A nanobody against a STAS/SEC14 domain-containing protein

The binder covers two helical stretches and the adjoining loops of a STAS/SEC14 domain-containing protein from Polyangia. One stretch is rich in charged side chains, while the other offers a small nonpolar patch. All structures and binding outcomes here are computed predictions, not measurements.

Target sequence: MYTINNAVGALVEIRIWTPVTVEEAGAWSRDHDRVVDGVADTYVCFVDLVGATVFPPGAVEAYTAVMRDEPRLRRTGILLGTSAVQSLQVDRMLRDASNPVRRAYRDPLELLAWLDPVLGPLERVRLRSVMRQHGHVTELAHG

Starting nanobody: DVQLVESGGGLVQPGGSLRLSCAASESISSSENLAWYRQGPGEQRELVAVIITPTFIDYADSVKGRFTISRDNAKNMVYLLMSNLRPEDTAVYYCNRRNARPWGQGTQVTVSS

Predicted structure:
């Protein structure tokens, strides 16, 4: 299961949760292309994997293929779930894609610190709203 | 950056075949995601096929089993072999690095009914 959205500026919001099929990862790759094509210049990705556990090998291959070559990507922040297997799969995908603009975090505050320097004010507000809606942070109401 | 120029479009009958070619201005890295896109009249541009390595290729559902993407890094070429063409395959076809800008001129494919 997945969602991909570009609601504010250059922020692309990706959520993936299990179960995931190889066919669904192919559909994800095409939807990712469509959404990113709608962004005029560079884009910034937030990827929420908290609801995901183990990816099938074909899905890992599909995700890694996209990650190897994203010419307009400025930064990606990946929010990890609690699965040790998922963490190892993500670590492998990041190594295989070999692009330092992608980082994975368990702490949503560290992920925010990674993305904030490349986001505008409206995109920052949107990202915090998405994280709160997904239940990852509760303190974003302090202003 | 690498410039990509499409060619090989034309008019064909339904059930016919075409081979589109995409010439790169310089060497293509094996890690680059190379793709064919198409845009029909009044439609959004859509991904048709993508190739990264000889072992990872993906197609739009509408063209699976009929179209074949390939690359020849020694010749700096990407190809799209289109078989069993249908009127709905009529579009301008573009070759590019996946999600890259700018777009080339494209090559027109017209399948007459």
């Amino acid at each position: 299961m997945y969602t991909i959205n570009n609601a504010v500026g250059a922020l692309v919001e990706i959520r993936i949760w299990t179960p995931v099929t190889v066919e669904e990862a192919g559909a994800w790759s095409r939807d990712h292309d469509r959404v990113v094509d709608g962004v005029a210049d560079t884009y910034v990705c937030f990827v929420d994997l908290v609801g995901a556990t183990v990816f099938p090998p074909g899905a890992v291959e599909a995700y890694t293929a996209v990650m190897r070559d994203e010419p307009r990507l400025r930064r990606t922040g990946i929010l990890l779930g609690t699965s040790a297997v998922q963490s190892l799969q993500v670590d492998r995908m990041l190594r295989d894609a070999s692009n330092p603009v992608r980082r994975a975090y368990r702490d949503p505050l560290e992920l925010l610190a990674w993305l904030d320097p490349v986001l505008g004010p409206l995109e920052r507000v949107r990202l915090r709203s998405v994280m709160r809606q997904h239940g990852h942070v509760t303190e974003l109401a302090h202003g | 950056d690498v410039q990509l120029v499409e060619s090989g479009g034309g008019l064909v009958q339904p059930g016919g075949s075409l081979r589109l070619s995409c010439a790169a201005s310089e060497s293509i890295s094996s890690s680059e995601n190379l793709a064919w896109y198409r845009q029909g009249p009044g439609e959004q541009r859509e991904l048709v096929a993508v190739i990264i390595t000889p072992t990872f290729i993906d197609y739009a559902d509408s063209v699976k089993g009929r179209f074949t993407i390939s690359r020849d890094n020694a010749k700096n070429m990407v190809y799209l072999l289109m078989s069993n063409l249908r009127p709905e395959d009529t579009a301008v076809y573009y070759c590019n690095r996946r999600n890259a800008r700018p777009w080339g001129q494209g090559t027109q494919v017209t399948v007459s009914s």

Numbering is sequential along each chain, with no antibody scheme. The binder's CDR3 reaches across the site: Arg97 faces target Asp69, Arg98 and Asn99 lie against target Asp33, and Arg101 pairs with target Asp37. In CDR2, Ile52 and Phe56 rest on target Ala65, and Asp58 pairs with target Arg30. All mutations are in the binder, and each variant is built on the running best, initially this starting design.

The variant p.Thr55Tyr + p.Arg97Tyr + p.Arg98Ser is evaluated for binding, and the prediction is unfavorable. Binder Thr55 has no steady contact, but Arg97 forms a salt bridge with target Asp69, and Arg98 hydrogen bonds to target His32 and the Ser29 backbone. The variant cannot be placed with confidence, so its contacts are unknown. Removing two positive charges beside acidic residues is a plausible cause.

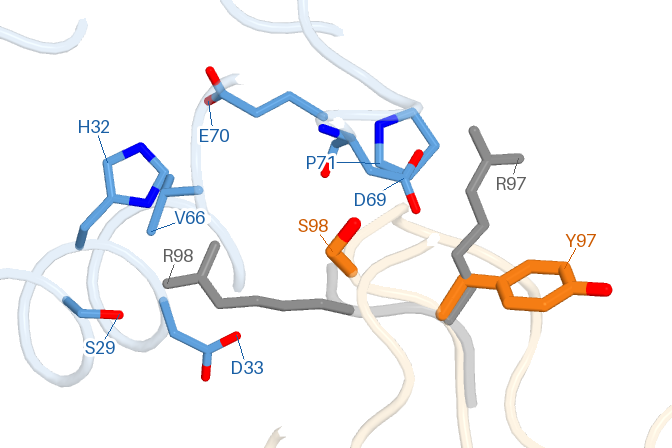
Binder p.Arg98Ser and p.Arg97Tyr are overlaid on the earlier pose near target Ser29, His32, Asp33 and Asp69, with old side chains gray, new ones orange and target residues blue. Dashes in these pictures mark polar contacts in a single prediction; a bond that most other predictions lack is treated as absent in the text.

The combination p.Ser31Asp + p.Ile52Phe + p.Arg98His makes predicted binding weaker. Binder Ser31 only grazes target Arg68 and Asp69, while Ile52 rests on target Ala65. No reliable pose emerges. Histidine is shorter than arginine and mostly neutral, so it may fail to replace Arg98, though any of the mutations could contribute.

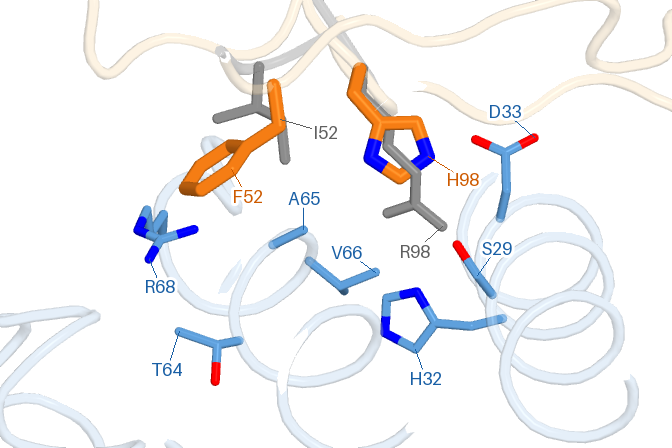
Binder p.Arg98His and p.Ile52Phe are overlaid on the earlier pose near target His32, Asp33, Ala65 and Val66.

We flag p.Ser31Lys + p.Tyr59Gln + p.Arg98Glu as probably looser than the running best in the prediction. Binder Tyr59 bonds to target Arg30 through its backbone, which glutamine could also do. The likelier problem is Glu98, which would put a negative charge beside target Asp33, but the pose is too uncertain to confirm this.

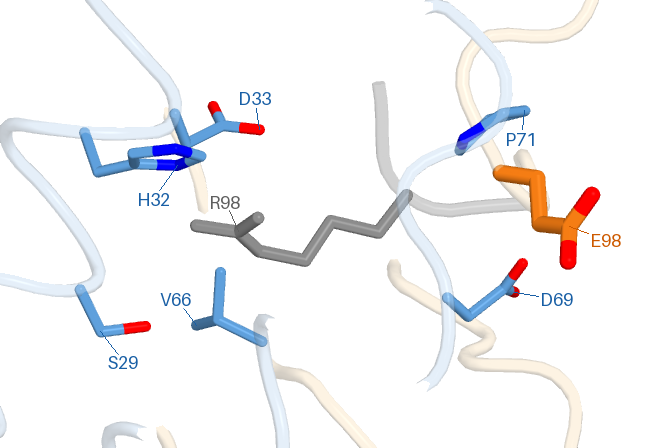
Binder p.Arg98Glu is overlaid on the earlier pose near target Ser29, His32, Asp33 and Val66.

The p.Phe56Trp + p.Asp58Ser + p.Arg97Glu variant is predicted to be a weaker binder than the running best. It enlarges the ring lying on target Ala62 and Ala65, removes a salt-bridge partner of target Arg30, and reverses the charge facing target Asp69. Each could hurt, and no trustworthy structure is available to separate them.

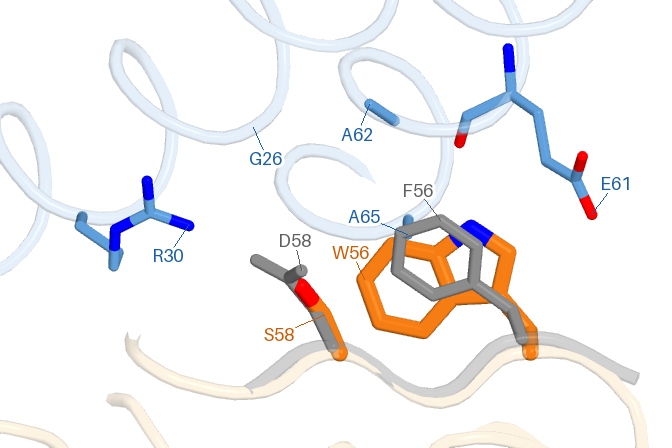
Binder p.Phe56Trp and p.Asp58Ser are overlaid on the earlier pose near target Arg30, Ala62 and Ala65.

For p.Glu32Asp + p.Asn33Thr + p.Arg98Phe, the computed call is unfavorable. In CDR1, binder Glu32 merely brushes target Asp69, but Asn33 hydrogen bonds to that residue and to the target Ala65 backbone. Threonine has less reach, and phenylalanine cannot make the side-chain hydrogen bonds of Arg98. These are inferences, since the binding mode is unresolved.

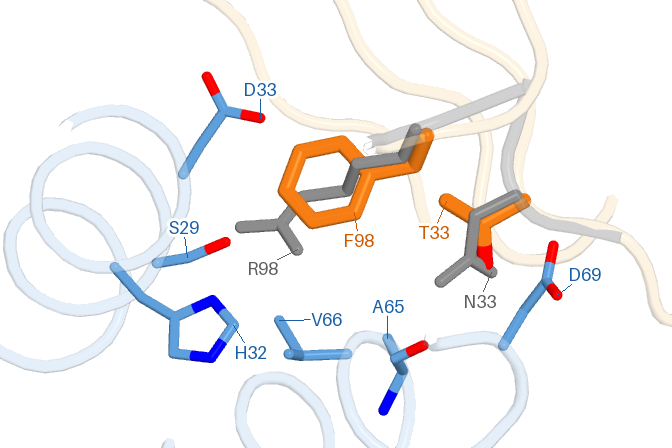
Binder p.Arg98Phe and p.Asn33Thr are overlaid on the earlier pose near target His32, Asp33, Ala65 and Asp69.

On its own, p.Arg98Tyr makes modelled binding weaker. This isolates binder Arg98, which supplements its hydrogen bonds by packing against target Asp33 and Val66. With tyrosine, the binder has no dependable placement. A rigid ring with a hydroxyl apparently cannot replace a flexible, positive side chain with several hydrogen-bond donors.

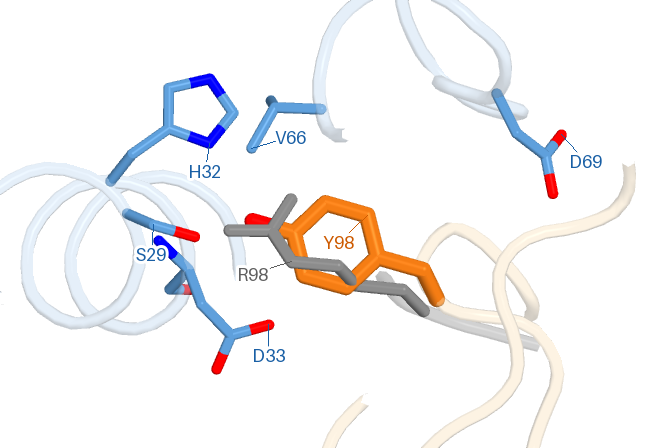
Binder p.Arg98Tyr is overlaid on the earlier pose near target Ser29, His32, Asp33 and Val66.

The prediction flags p.Ser31Arg + p.Arg97Tyr + p.Asn99His as probably looser than the running best. Binder Arg98 survives, yet the pose is again uncertain. The charge that pairs with target Asp69 is gone from position 97, and histidine may fit poorly where Asn99 nestles against target Asp33 and Val36.

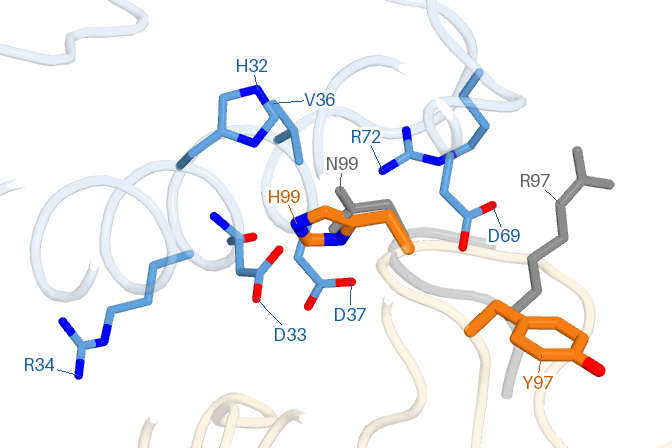
Binder p.Asn99His and p.Arg97Tyr are shown near target Asp33, Val36, Asp69 and Arg72.

The p.Tyr59Phe + p.Arg97His + p.Arg101Lys variant is expected to bind more weakly than the running best. Binder Arg101 engages both the side chain and backbone of target Asp37. Lysine keeps the charge but lacks arginine's broad hydrogen-bonding head, and His97 is a poor salt-bridge partner for target Asp69. With no credible pose, the cause remains open.

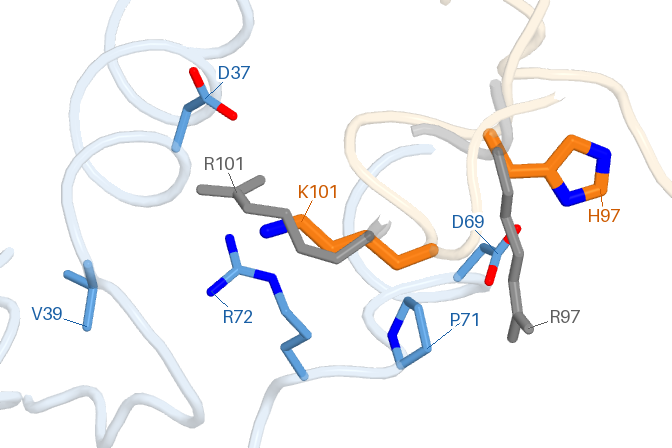
Binder p.Arg101Lys and p.Arg97His are shown near target Asp37, Asp69, Pro71 and Arg72.

When p.Ile52Tyr is evaluated, the prediction is strongly favorable. Isoleucine packs against target Ala65 alone, whereas tyrosine also reaches Val66. The larger, flat side chain probably covers this nonpolar patch more fully. The gain comes despite losing the backbone hydrogen bond from binder Tyr59 to target Arg30. This variant becomes the running best.

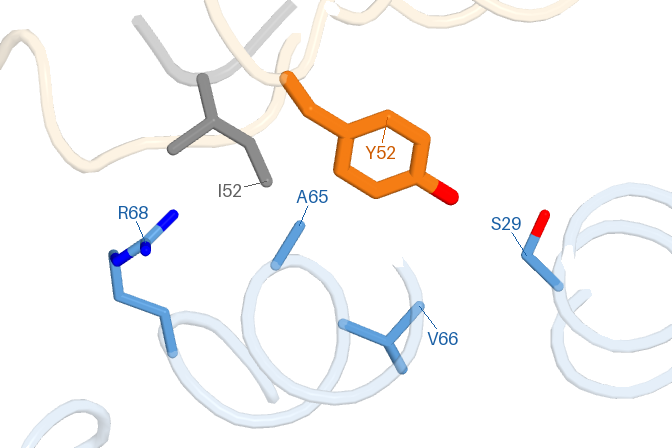
Binder p.Ile52Tyr is shown near target Ser29, Ala65, Val66 and Arg68.

Adding p.Glu32Asn + p.Phe56Leu + p.Tyr59Phe makes predicted binding stronger. Binder Leu56 packs against target Glu61, where phenylalanine lay on Ala62 and Ala65. Binder positions 32 and 59 still only skim target Asp69 and Arg30, respectively. Removing the Glu32 charge may ease repulsion from Asp69, but no single mutation can be credited. All three join Tyr52 in the running best.

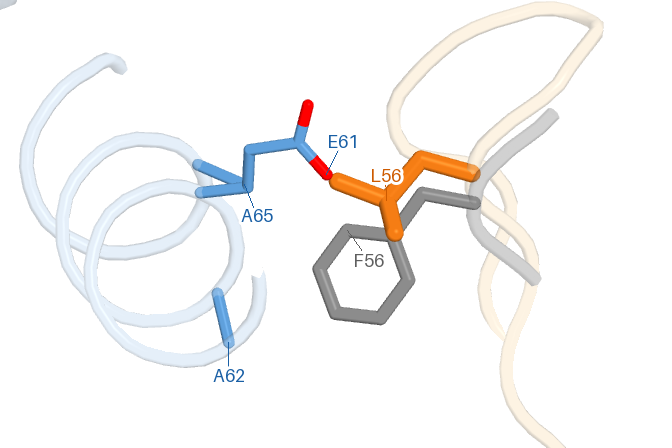
Binder p.Phe56Leu is shown near target Glu61, Ala62 and Ala65.

We flag p.Asn33Asp + p.Tyr52Phe + p.Arg101Tyr as probably far looser than the running best in the model. Binder Asp33 would bring a negative charge to target Asp69 and could not donate a side-chain hydrogen bond to the target Ala65 backbone. Binder Tyr101 gives up the salt bridge with target Asp37. The pose is unresolved, and these accompanying changes prevent any conclusion about the Tyr52 hydroxyl.

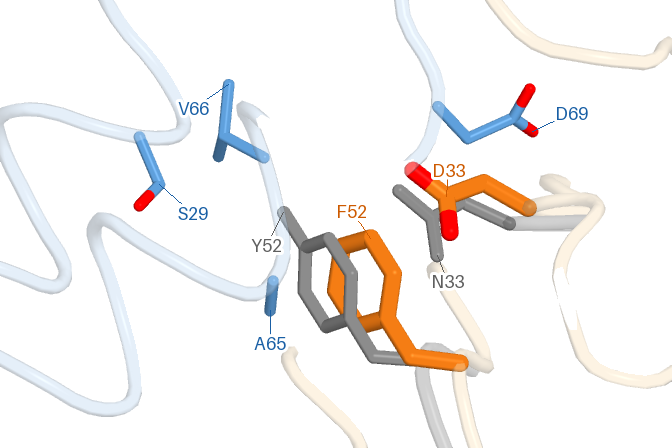
Binder p.Tyr52Phe and p.Asn33Asp are overlaid on the earlier pose near target Ala65, Val66 and Asp69.

The p.Tyr52Arg + p.Thr53Ser + p.Arg101Tyr variant is predicted to be a much weaker binder than the running best. Binder Thr53 hardly meets target Arg68, so suspicion falls on the other changes: a charge over the nonpolar patch and the loss of Arg101 from target Asp37. No convincing pose is found to test either idea.

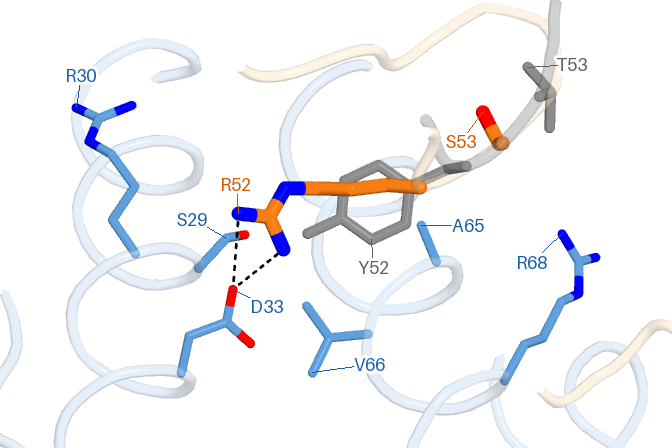
Binder p.Tyr52Arg and p.Thr53Ser are shown near target Ala65, Val66 and Arg68.

Evaluation of p.Tyr52Trp + p.Asp58Ser + p.Asn99Asp gives a strongly unfavorable prediction. In the running best, binder Asn99 hydrogen bonds to the side chain and backbone of target Asp33, which aspartate would tend to repel. Binder Ser58 cannot form a salt bridge with target Arg30, and Trp52 may be too bulky. The variant's placement is too doubtful to say which matters.

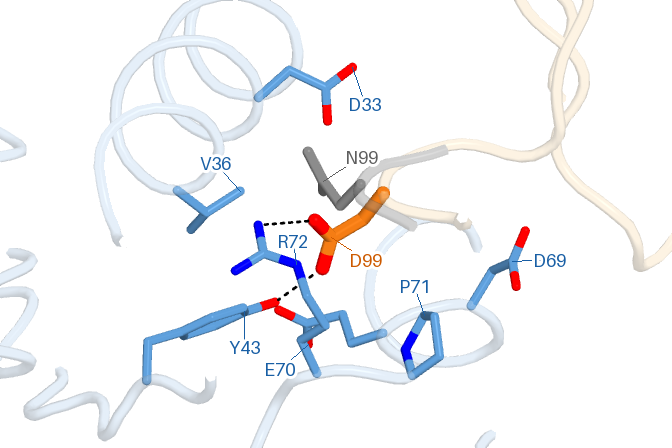
Binder p.Asn99Asp is shown near target Asp33, Val36 and Arg72.

The mutation p.Tyr52Leu makes predicted binding much weaker. Leucine still packs against target Ala65 and Val66, and binder Leu56 even gains contact with target Ala62, so the contacts do not explain the drop. Tyrosine's shape or polar tip may supply something that touching the same residues does not.

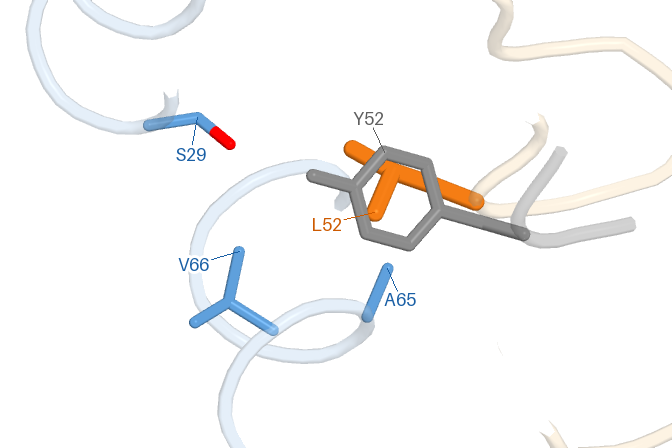
Binder p.Tyr52Leu is shown near target Ser29, Ala65 and Val66.

The prediction flags p.Arg98His as probably far looser than the running best. Histidine hydrogen bonds to and packs against target Asp33 but loses target Ser29, His32 and Val66. The binder's framework also sheds packing, Tyr37 from target Asp33 and Leu47 from target Arg30. New contacts from binder Asn32 to target Asp69 and binder Ala100 to target Pro71 do not compensate. Arginine's reach, together with its charge, seems to matter.

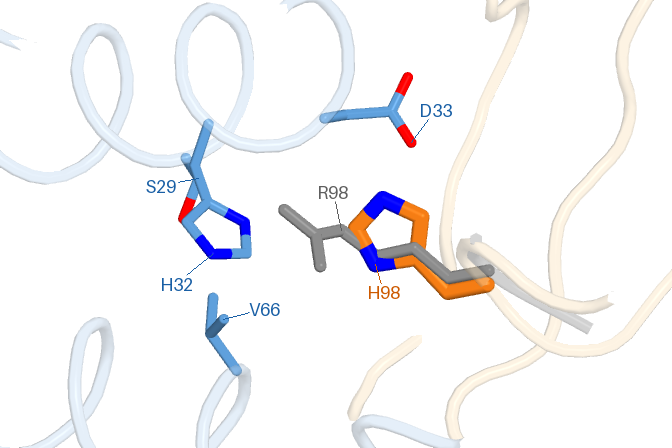
Binder p.Arg98His is shown near target Ser29, His32, Asp33 and Val66.

The p.Tyr52Ile + p.Phe59Tyr + p.Asn99Gln variant is expected to bind far more weakly than the running best. Binder Ile52 lies on target Ser29 and Ala62 instead of Ala65 and Val66, and Tyr59 regains its backbone bond to target Arg30. Binder Gln99 keeps hydrogen bonds to target Asp33, and Arg98 gains a salt bridge there. However, binder Asn33 and Arg97 both lose packing against target Asp69, and Asn33 loses its hydrogen bond to it. The interface appears to shift, and new polar contacts do not make up for it.

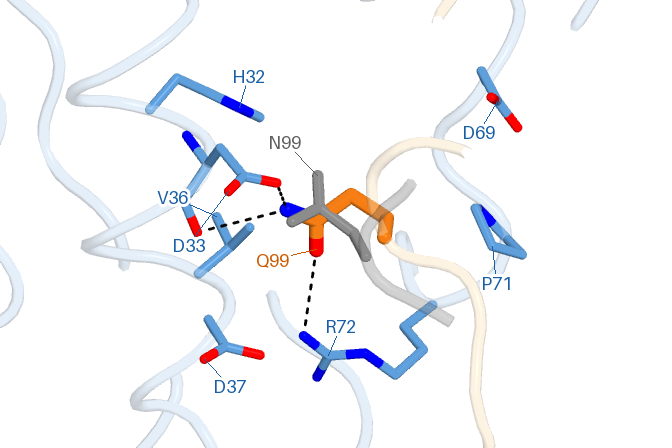
Binder p.Asn99Gln is shown near target Asp33, Val36, Pro71 and Arg72.

For p.Asn33Tyr, the computed call is strongly unfavorable, and the binder can no longer be positioned reliably. The compact amide of binder Asn33 sits against target Asp69 while bonding to the target Ala65 backbone. Tyrosine probably cannot reproduce that geometry. Variants containing threonine or aspartate here are also predicted to be weaker, although they carry other mutations.

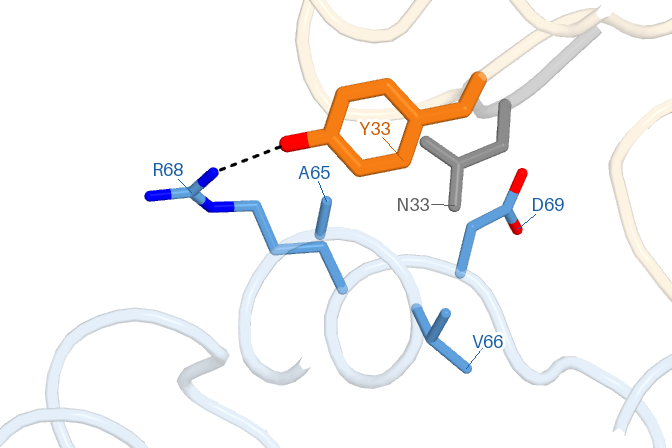
Binder p.Asn33Tyr is shown near target Ala65, Val66, Arg68 and Asp69.

The best design overall is p.Glu32Asn + p.Ile52Tyr + p.Phe56Leu + p.Tyr59Phe. It has a confidently modelled interface and is predicted to bind far better than the start.

Final sequence: DVQLVESGGGLVQPGGSLRLSCAASESISSSNNLAWYRQGPGEQRELVAVIYTPTLIDFADSVKGRFTISRDNAKNMVYLLMSNLRPEDTAVYYCNRRNARPWGQGTQVTVSS

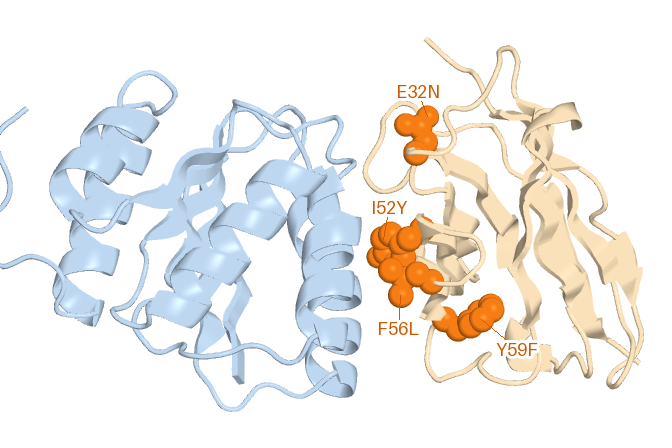
The final complex is shown with the target pale blue, the binder pale orange and the side chains that differ from the start as orange spheres.

The predictions favor a binder that covers the target's nonpolar patch while satisfying the polar groups around it. Single mutations give the firmest evidence: tyrosine at binder position 52 over target Ala65 and Val66, arginine at 98 reaching target Ser29, His32 and Asp33, and asparagine at 33 beside target Ala65 and Asp69.

Combined mutations suggest, less firmly, keeping binder Arg97 for target Asp69, Arg101 for target Asp37, Asn99 for target Asp33, and Asp58 for target Arg30. At the binder's periphery, Asn32, Leu56 and Phe59 are favored as a set. The predictions argue against aliphatic side chains at 52, rings at 33 or 98, and, more tentatively, negative charges facing the target's aspartates.